# Nanobody mutations against a small zinc finger protein

The target is the small CPxCG-related zinc finger protein from Haladaptatus pallidirubidus.

Target sequence: MTCPDCGEERLSFVVPSELREDVPGEPISVLLCPHCLQLEPVEDPNTEFTDFTTLSDALPKDEDTAAAMALAAALLSSLALHRQHIDALLDRVEAAGVDPLLVLDRLADDPELEPNFDIESRRRQLLQLRE

Starting nanobody, numbered sequentially rather than by an antibody scheme: QVQLVESGGGLVQPGGSLRLSCAASGFSVSDADMAWFRQAPGKEREGVSWLFPEGNIITYVDSVKDRFTISRHNANNTVYLQMNMLKPEDTAIYYCAAEVHYKVGGRPRTDSYWGQGTQVTVSS

Modelled complex:
Amino acid sequence: MTCPDCGEERLSFVVPSELREDVPGEPISVLLCPHCLQLEPVEDPNTEFTDFTTLSDALPKDEDTAAAMALAAALLSSLALHRQHIDALLDRVEAAGVDPLLVLDRLADDPELEPNFDIESRRRQLLQLRE
Amino acid sequence: QVQLVESGGGLVQPGGSLRLSCAASGFSVSDADMAWFRQAPGKEREGVSWLFPEGNIITYVDSVKDRFTISRHNANNTVYLQMNMLKPEDTAIYYCAAEVHYKVGGRPRTDSYWGQGTQVTVSS
């Protein structure tokens, strides 16, 4: 399905079962724009599985850690609304031995990404909210 | 100066109804992502209802779906939460939250705000 914000083809993912509580509404599947990180939960059980590591070389290579990080990054456009979910997802990234703020820095440098929010502002706000 | 002021909480019996109000100042509710969150005694704060102005997207957590209705009234800059068929597990302090989006030099920017909360107690 085409991204309403940037016109790129969105990727559909089945949310890993251990991460569902960490995404608002606990959706089975999401559509995620690989260009602007627009994220949309869906209830359609026919969603095609796609490996989260394909979104950016900045993401961790472990598929489950990449899923948690990608979902957290996409939620940052609405940090105030999704703080609890973002925190839980980032806790999983940290538990896997990955620094999520470093990943956000790498995502900000990825030339194929043009997020619909300011990653640096969100990084600073996230750092404040997690202290 | 941004403010969110919640009102309409109180004591109600199971099966009853309450209507919460979130009066906003300092920004237009028509331009912000608005949400209601709640915090039950001894529990973490959780979101219960969201309103995204662009696309007119309204969503709820499953536990309140079909019982709670979020709405926006632009003329008085207020967001409402109509709560029907209330249950004891709905007992919580309810908070209004806003994600205010704007641009600085053509770049997207977002700020978020929280109200002080209003107590809802559902008890027989």

Every structure and binding effect here is a computed prediction, not a measurement.

## Across the three CDRs

The starting design, the first baseline, has no reliable pose, so its contacts are unknown. Is mutating its phenylalanine 52 to glutamine, in CDR2, predicted to weaken binding?

Result: Yes, predicted binding weakens, and the baseline stays. The pose remains uncertain, so contacts offer no explanation.

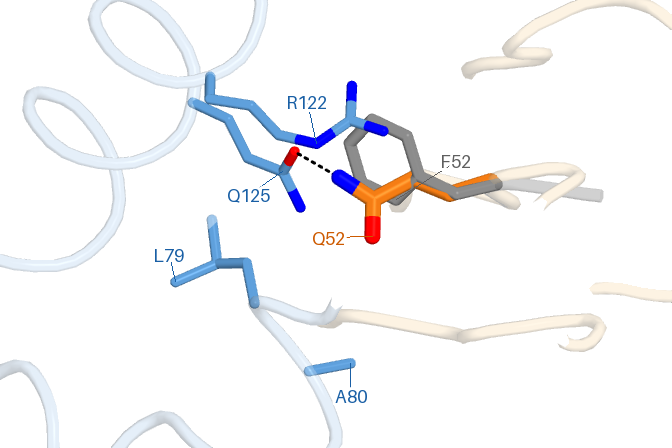
Phenylalanine 52 to glutamine with target Leu79, Ala80, Arg122 and Gln125, showing the old side chain gray, the new orange and target residues blue. Here and below, any dashes link polar atoms that lie close in one sampled model; some don't hold up in repeat predictions, and the text doesn't count them.

Is aspartate 33 to tyrosine, in CDR1, likely to gain or lose affinity?

Result: It is predicted to lose affinity and is dropped. An aromatic ring replaces an acid, but neither can be reliably placed against the target.

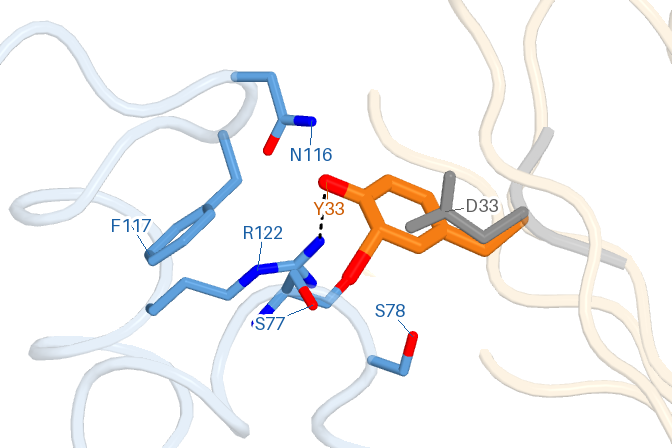
Aspartate 33 to tyrosine, with target Ser77, Ser78 and Arg122.

What is the verdict on valine 29 to isoleucine in CDR1, plus valine 104 to isoleucine and threonine 110 to valine in CDR3?

Result: Neutral; predicted binding is about flat, and the baseline stays. These conservative mutations leave the pose unresolved.

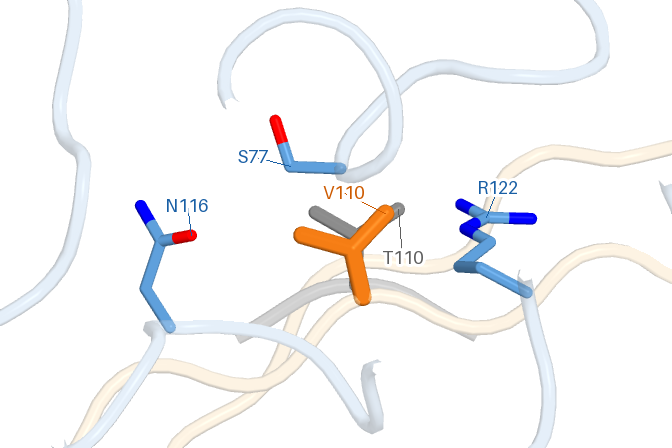
Threonine 110 to valine, with target Ser77, Asn116 and Arg122.

Are aspartate 33 to glutamate, isoleucine 58 to threonine (CDR2) and threonine 110 to proline together expected to weaken binding?

Result: No, predicted binding strengthens, and all three enter the baseline. A credible pose emerges: Glu33 hydrogen-bonds to target Ser78 and His82 and rests against Leu81 and His82. Pro110 meets target Phe117 and Arg122, with a backbone hydrogen bond to the latter, while Thr58 makes no consistent contact. Glutamate's longer reach may help, but no mutation can be credited alone.

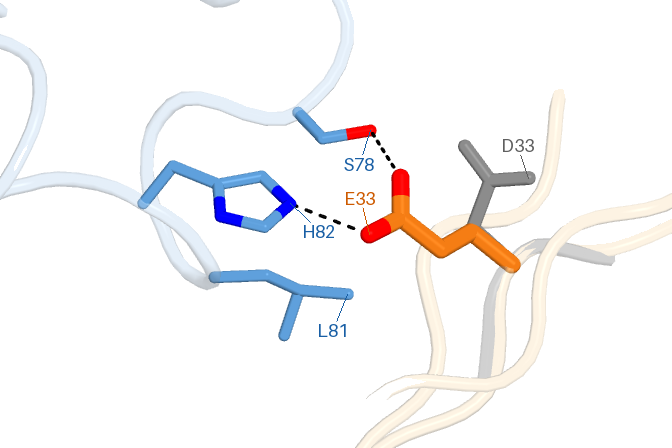
Aspartate 33 to glutamate, with target Ser78, Leu81 and His82.

## The face formed by CDR2 and CDR3

Ser112 in CDR3 grazes target Ala80. Is serine 112 to glutamate likely to gain or lose affinity?

Result: Predicted affinity falls, and the baseline stays. The pose becomes uncertain, perhaps because a longer, charged side chain fits poorly beside nonpolar alanine.

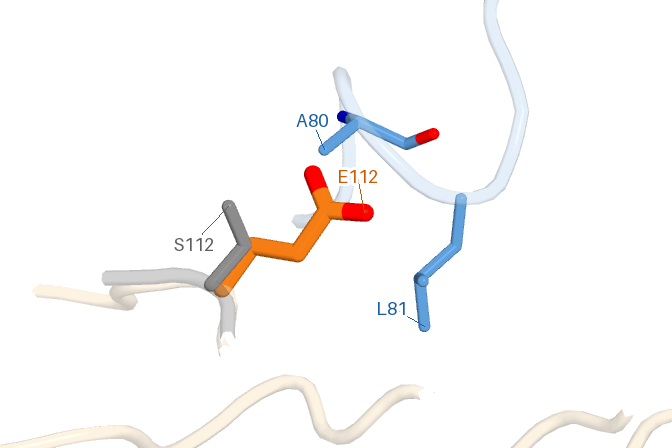
Serine 112 to glutamate, with target Ala80 and Leu81.

Thr59 in CDR2 lies against target Pro24 and Gly25. What is the verdict on threonine 59 to serine?

Result: Unfavourable; predicted binding goes down, and threonine stays. No dependable pose remains. Serine keeps the hydroxyl but lacks the methyl group, which probably helps pack against this target loop.

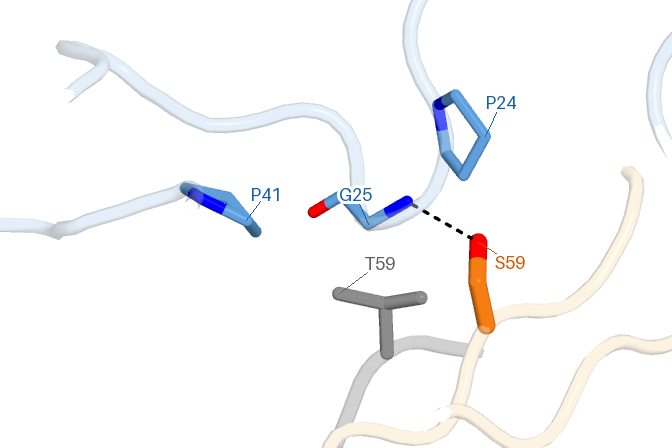
Threonine 59 to serine, with target Pro24, Gly25 and Pro41.

The binder's Phe52 rests on target Pro41. Is phenylalanine 52 to valine predicted to make the binder less effective?

Result: Yes, far less effective in the prediction, so phenylalanine stays. The model no longer places the binder reliably. Aromatic rings pack well on proline, and short valine probably cannot span the gap.

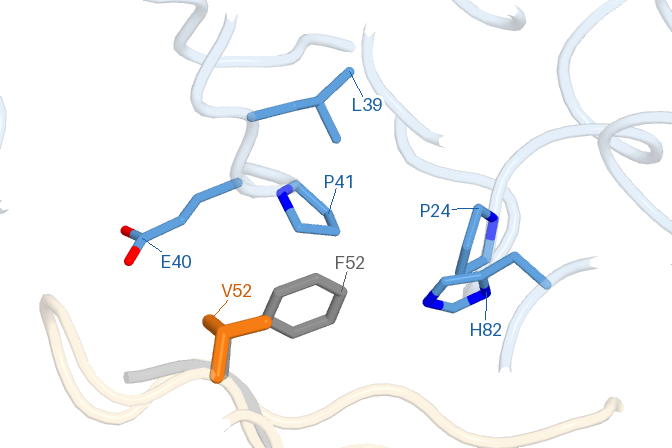
Phenylalanine 52 to valine, with target Pro24, Pro41 and His82.

Ala97, at the base of CDR3, just brushes target Leu81. Is alanine 97 to valine likely to gain or lose affinity?

Result: A large loss is predicted, and the mutation is discarded. The pose is unreliable; valine's branching may crowd Leu81 or disturb the loop's base.

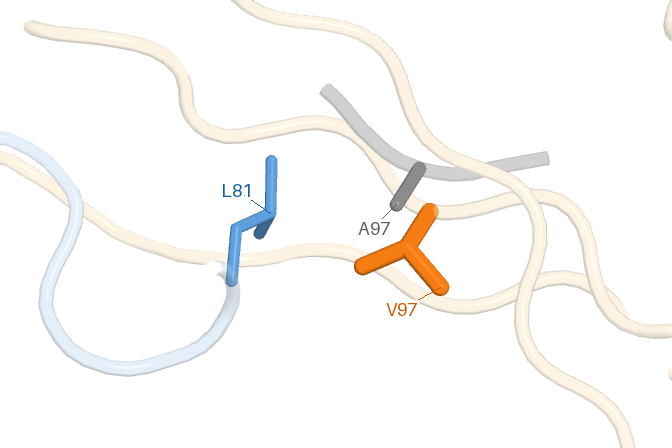
Alanine 97 to valine, with target Leu81.

Phe52 touches target Pro41. In CDR3, Glu99 contacts target Ser78 and Leu81 and forms a salt bridge with Arg122, while His101 hydrogen-bonds to the target's Asn116 backbone. How do phenylalanine 52 to tryptophan, glutamate 99 to tyrosine and histidine 101 to methionine fare together?

Result: Very unfavourably; predicted binding drops sharply, and the baseline stays. No trustworthy pose survives. Lost polar pairings or added bulk could be responsible, but the mutations cannot be separated.

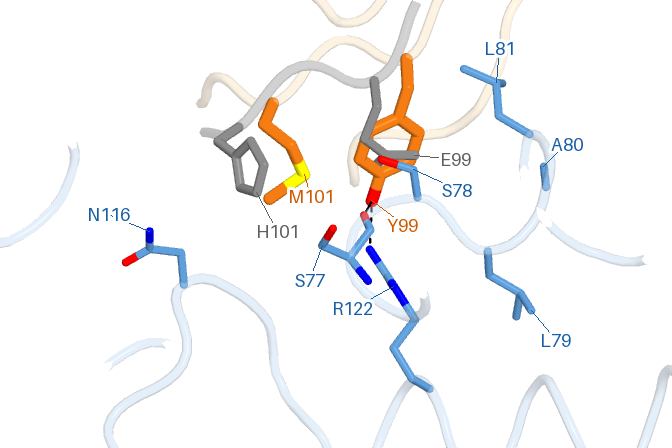
Glutamate 99 to tyrosine and histidine 101 to methionine, with target Ser78, Leu81, Asn116 and Arg122.

## The CDR2 loop

The binder's Pro53 has no consistent target contact. Is proline 53 to valine expected to weaken binding?

Result: No, predicted binding improves, and Val53 joins the baseline. It makes no lasting contact either, but other binder residues shift: Trp50 gains target Pro24, His101 hydrogen-bonds to target Ser78, and Pro108 takes over target Phe117 from Pro110, which also loses its hydrogen bond to Arg122. Removing proline's backbone constraint may let the binder settle differently.

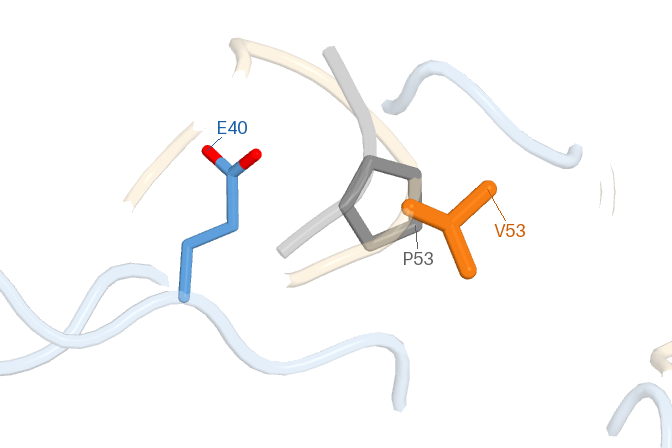
Proline 53 to valine, with target Glu40.

Phe52 now touches target Pro24 and Pro41, Ile57 meets target Glu40, and Gly55 has no regular partner. Are phenylalanine 52 to leucine, glycine 55 to aspartate and isoleucine 57 to leucine together likely to gain or lose affinity?

Result: They are predicted to lose heavily, and none is kept. The pose turns uncertain. Losing the ring, restricting the turn or adding an acid near target Glu40 could each contribute.

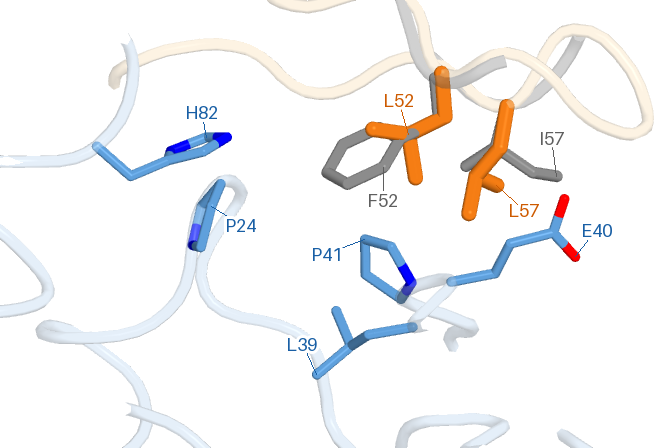
Phenylalanine 52 to leucine and isoleucine 57 to leucine, with target Pro24, Glu40 and Pro41.

The binder's Glu54 leans on target Pro4. What is the verdict on glutamate 54 to threonine?

Result: Favourable; predicted binding goes up, and the baseline takes Thr54. It keeps Pro4 and adds packing and a hydrogen bond with target Asp5. Glu99 also gains contact with target Ala80 and hydrogen bonds to the Leu79 and Leu81 backbones. A neutral hydroxyl likely suits Asp5 better than another negative charge.

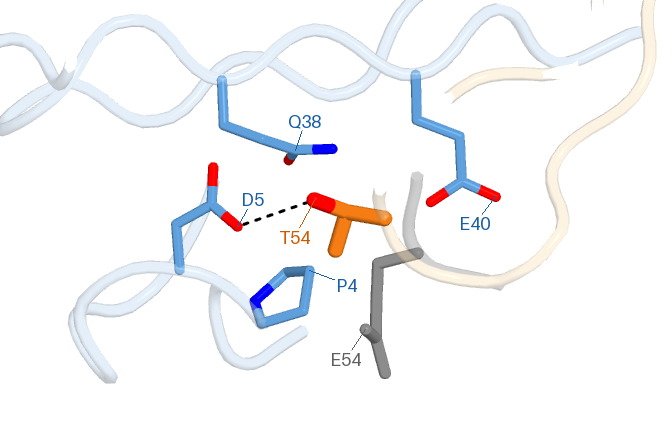
Glutamate 54 to threonine, with target Pro4, Asp5 and Glu40.

## Against the target's helices

His101 now hydrogen-bonds to the backbone of target Ser77. Is histidine 101 to glutamate predicted to weaken binding?

Result: No, predicted binding is stronger, and Glu101 is carried forward. It forms a salt bridge with target Arg122, and Glu99 gains a hydrogen bond to target Ser78. The charge pairing plausibly outweighs the lost backbone bond.

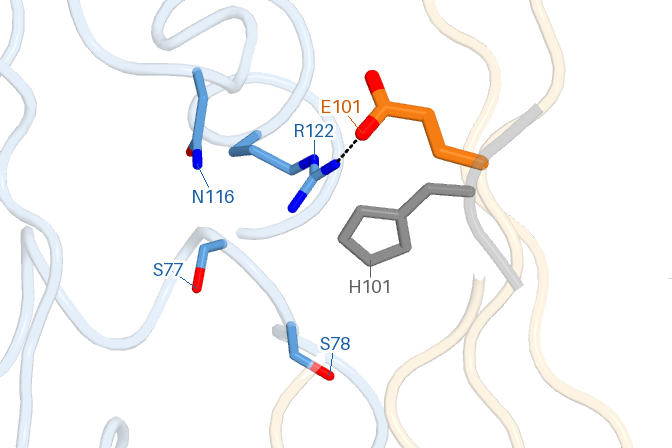
Histidine 101 to glutamate, with target Ser77, Ser78 and Arg122.

Trp50 in CDR2 contacts target Pro24, His82 and His85 and hydrogen-bonds to the Leu81 backbone. Is tryptophan 50 to phenylalanine likely to gain or lose affinity?

Result: Likely neither; predicted affinity roughly holds, and the baseline keeps tryptophan. Phe50 packs against Leu81 and both histidines, without Pro24 or the hydrogen bond, and Glu99 loses its bond to target Ser78. Aromatic packing seems to matter more here than tryptophan's hydrogen bond.

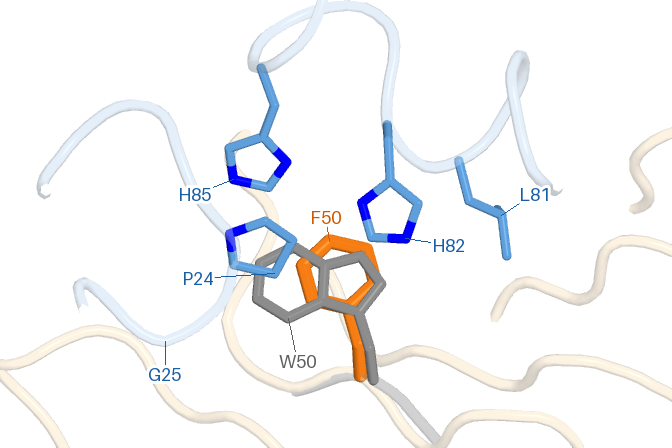
Tryptophan 50 to phenylalanine, with target Pro24, Leu81, His82 and His85.

The binder's Pro110 rests against target Arg122. What is the verdict on proline 110 to isoleucine?

Result: Favourable; predicted binding rises, and Ile110 is kept. It contacts target Ser78, Leu79, Ala80 and Arg122, and its backbone hydrogen-bonds to Gln125. Binder Arg109 gains packing on target Gln125 and a hydrogen bond to Gln128, and Ser112 settles against Ala80, though Glu99 loses its bond to Ser78. Isoleucine probably fills the space between the helices better. Valine's earlier lack of effect comes amid other mutations and without a reliable pose.

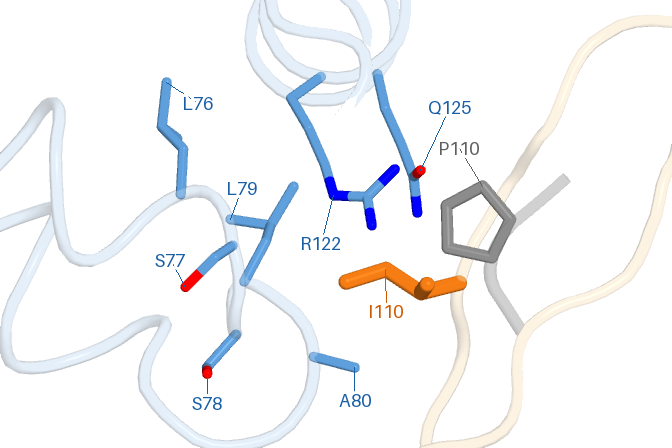
Proline 110 to isoleucine, with target Leu79, Ala80, Arg122 and Gln125.

## What this target wants

The best design carries Glu33, Val53, Thr54, Thr58, Glu101 and Ile110, with a confidently modelled interface and far better predicted binding than the start.

Final sequence: QVQLVESGGGLVQPGGSLRLSCAASGFSVSDAEMAWFRQAPGKEREGVSWLFVTGNITTYVDSVKDRFTISRHNANNTVYLQMNMLKPEDTAIYYCAAEVEYKVGGRPRIDSYWGQGTQVTVSS

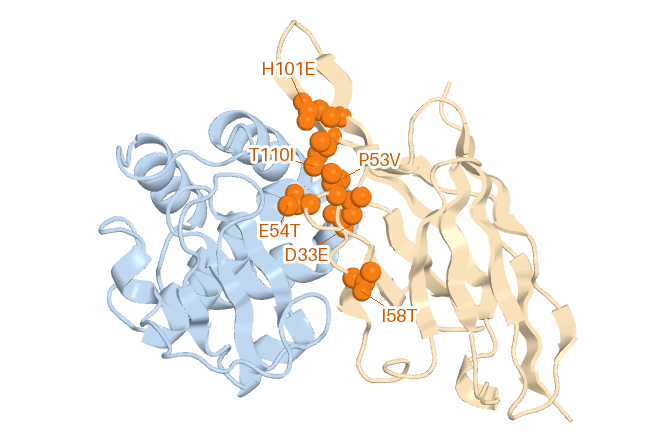
The final complex, with the target pale blue, the binder pale orange and side chains differing from the start as orange spheres.

Around target residues 78 to 85, the predictions favor hydrogen-bonding glutamates at binder positions 33 and 99, an aromatic ring at 50 and hydrophobic isoleucine at 110, with framework Phe37 against Leu81. Glutamate is also favored at 101, although its salt bridge is not evident in the final model.

Toward the target's N-terminal region, they favor phenylalanine at 52 and threonine at 59 against Pro24, threonine at 54 beside Asp5, and valine over proline at 53.

They argue against enlarging Ala97, placing an acid at 54 or 112, trimming Thr59 or replacing Phe52, since every design that changes this ring fares worse.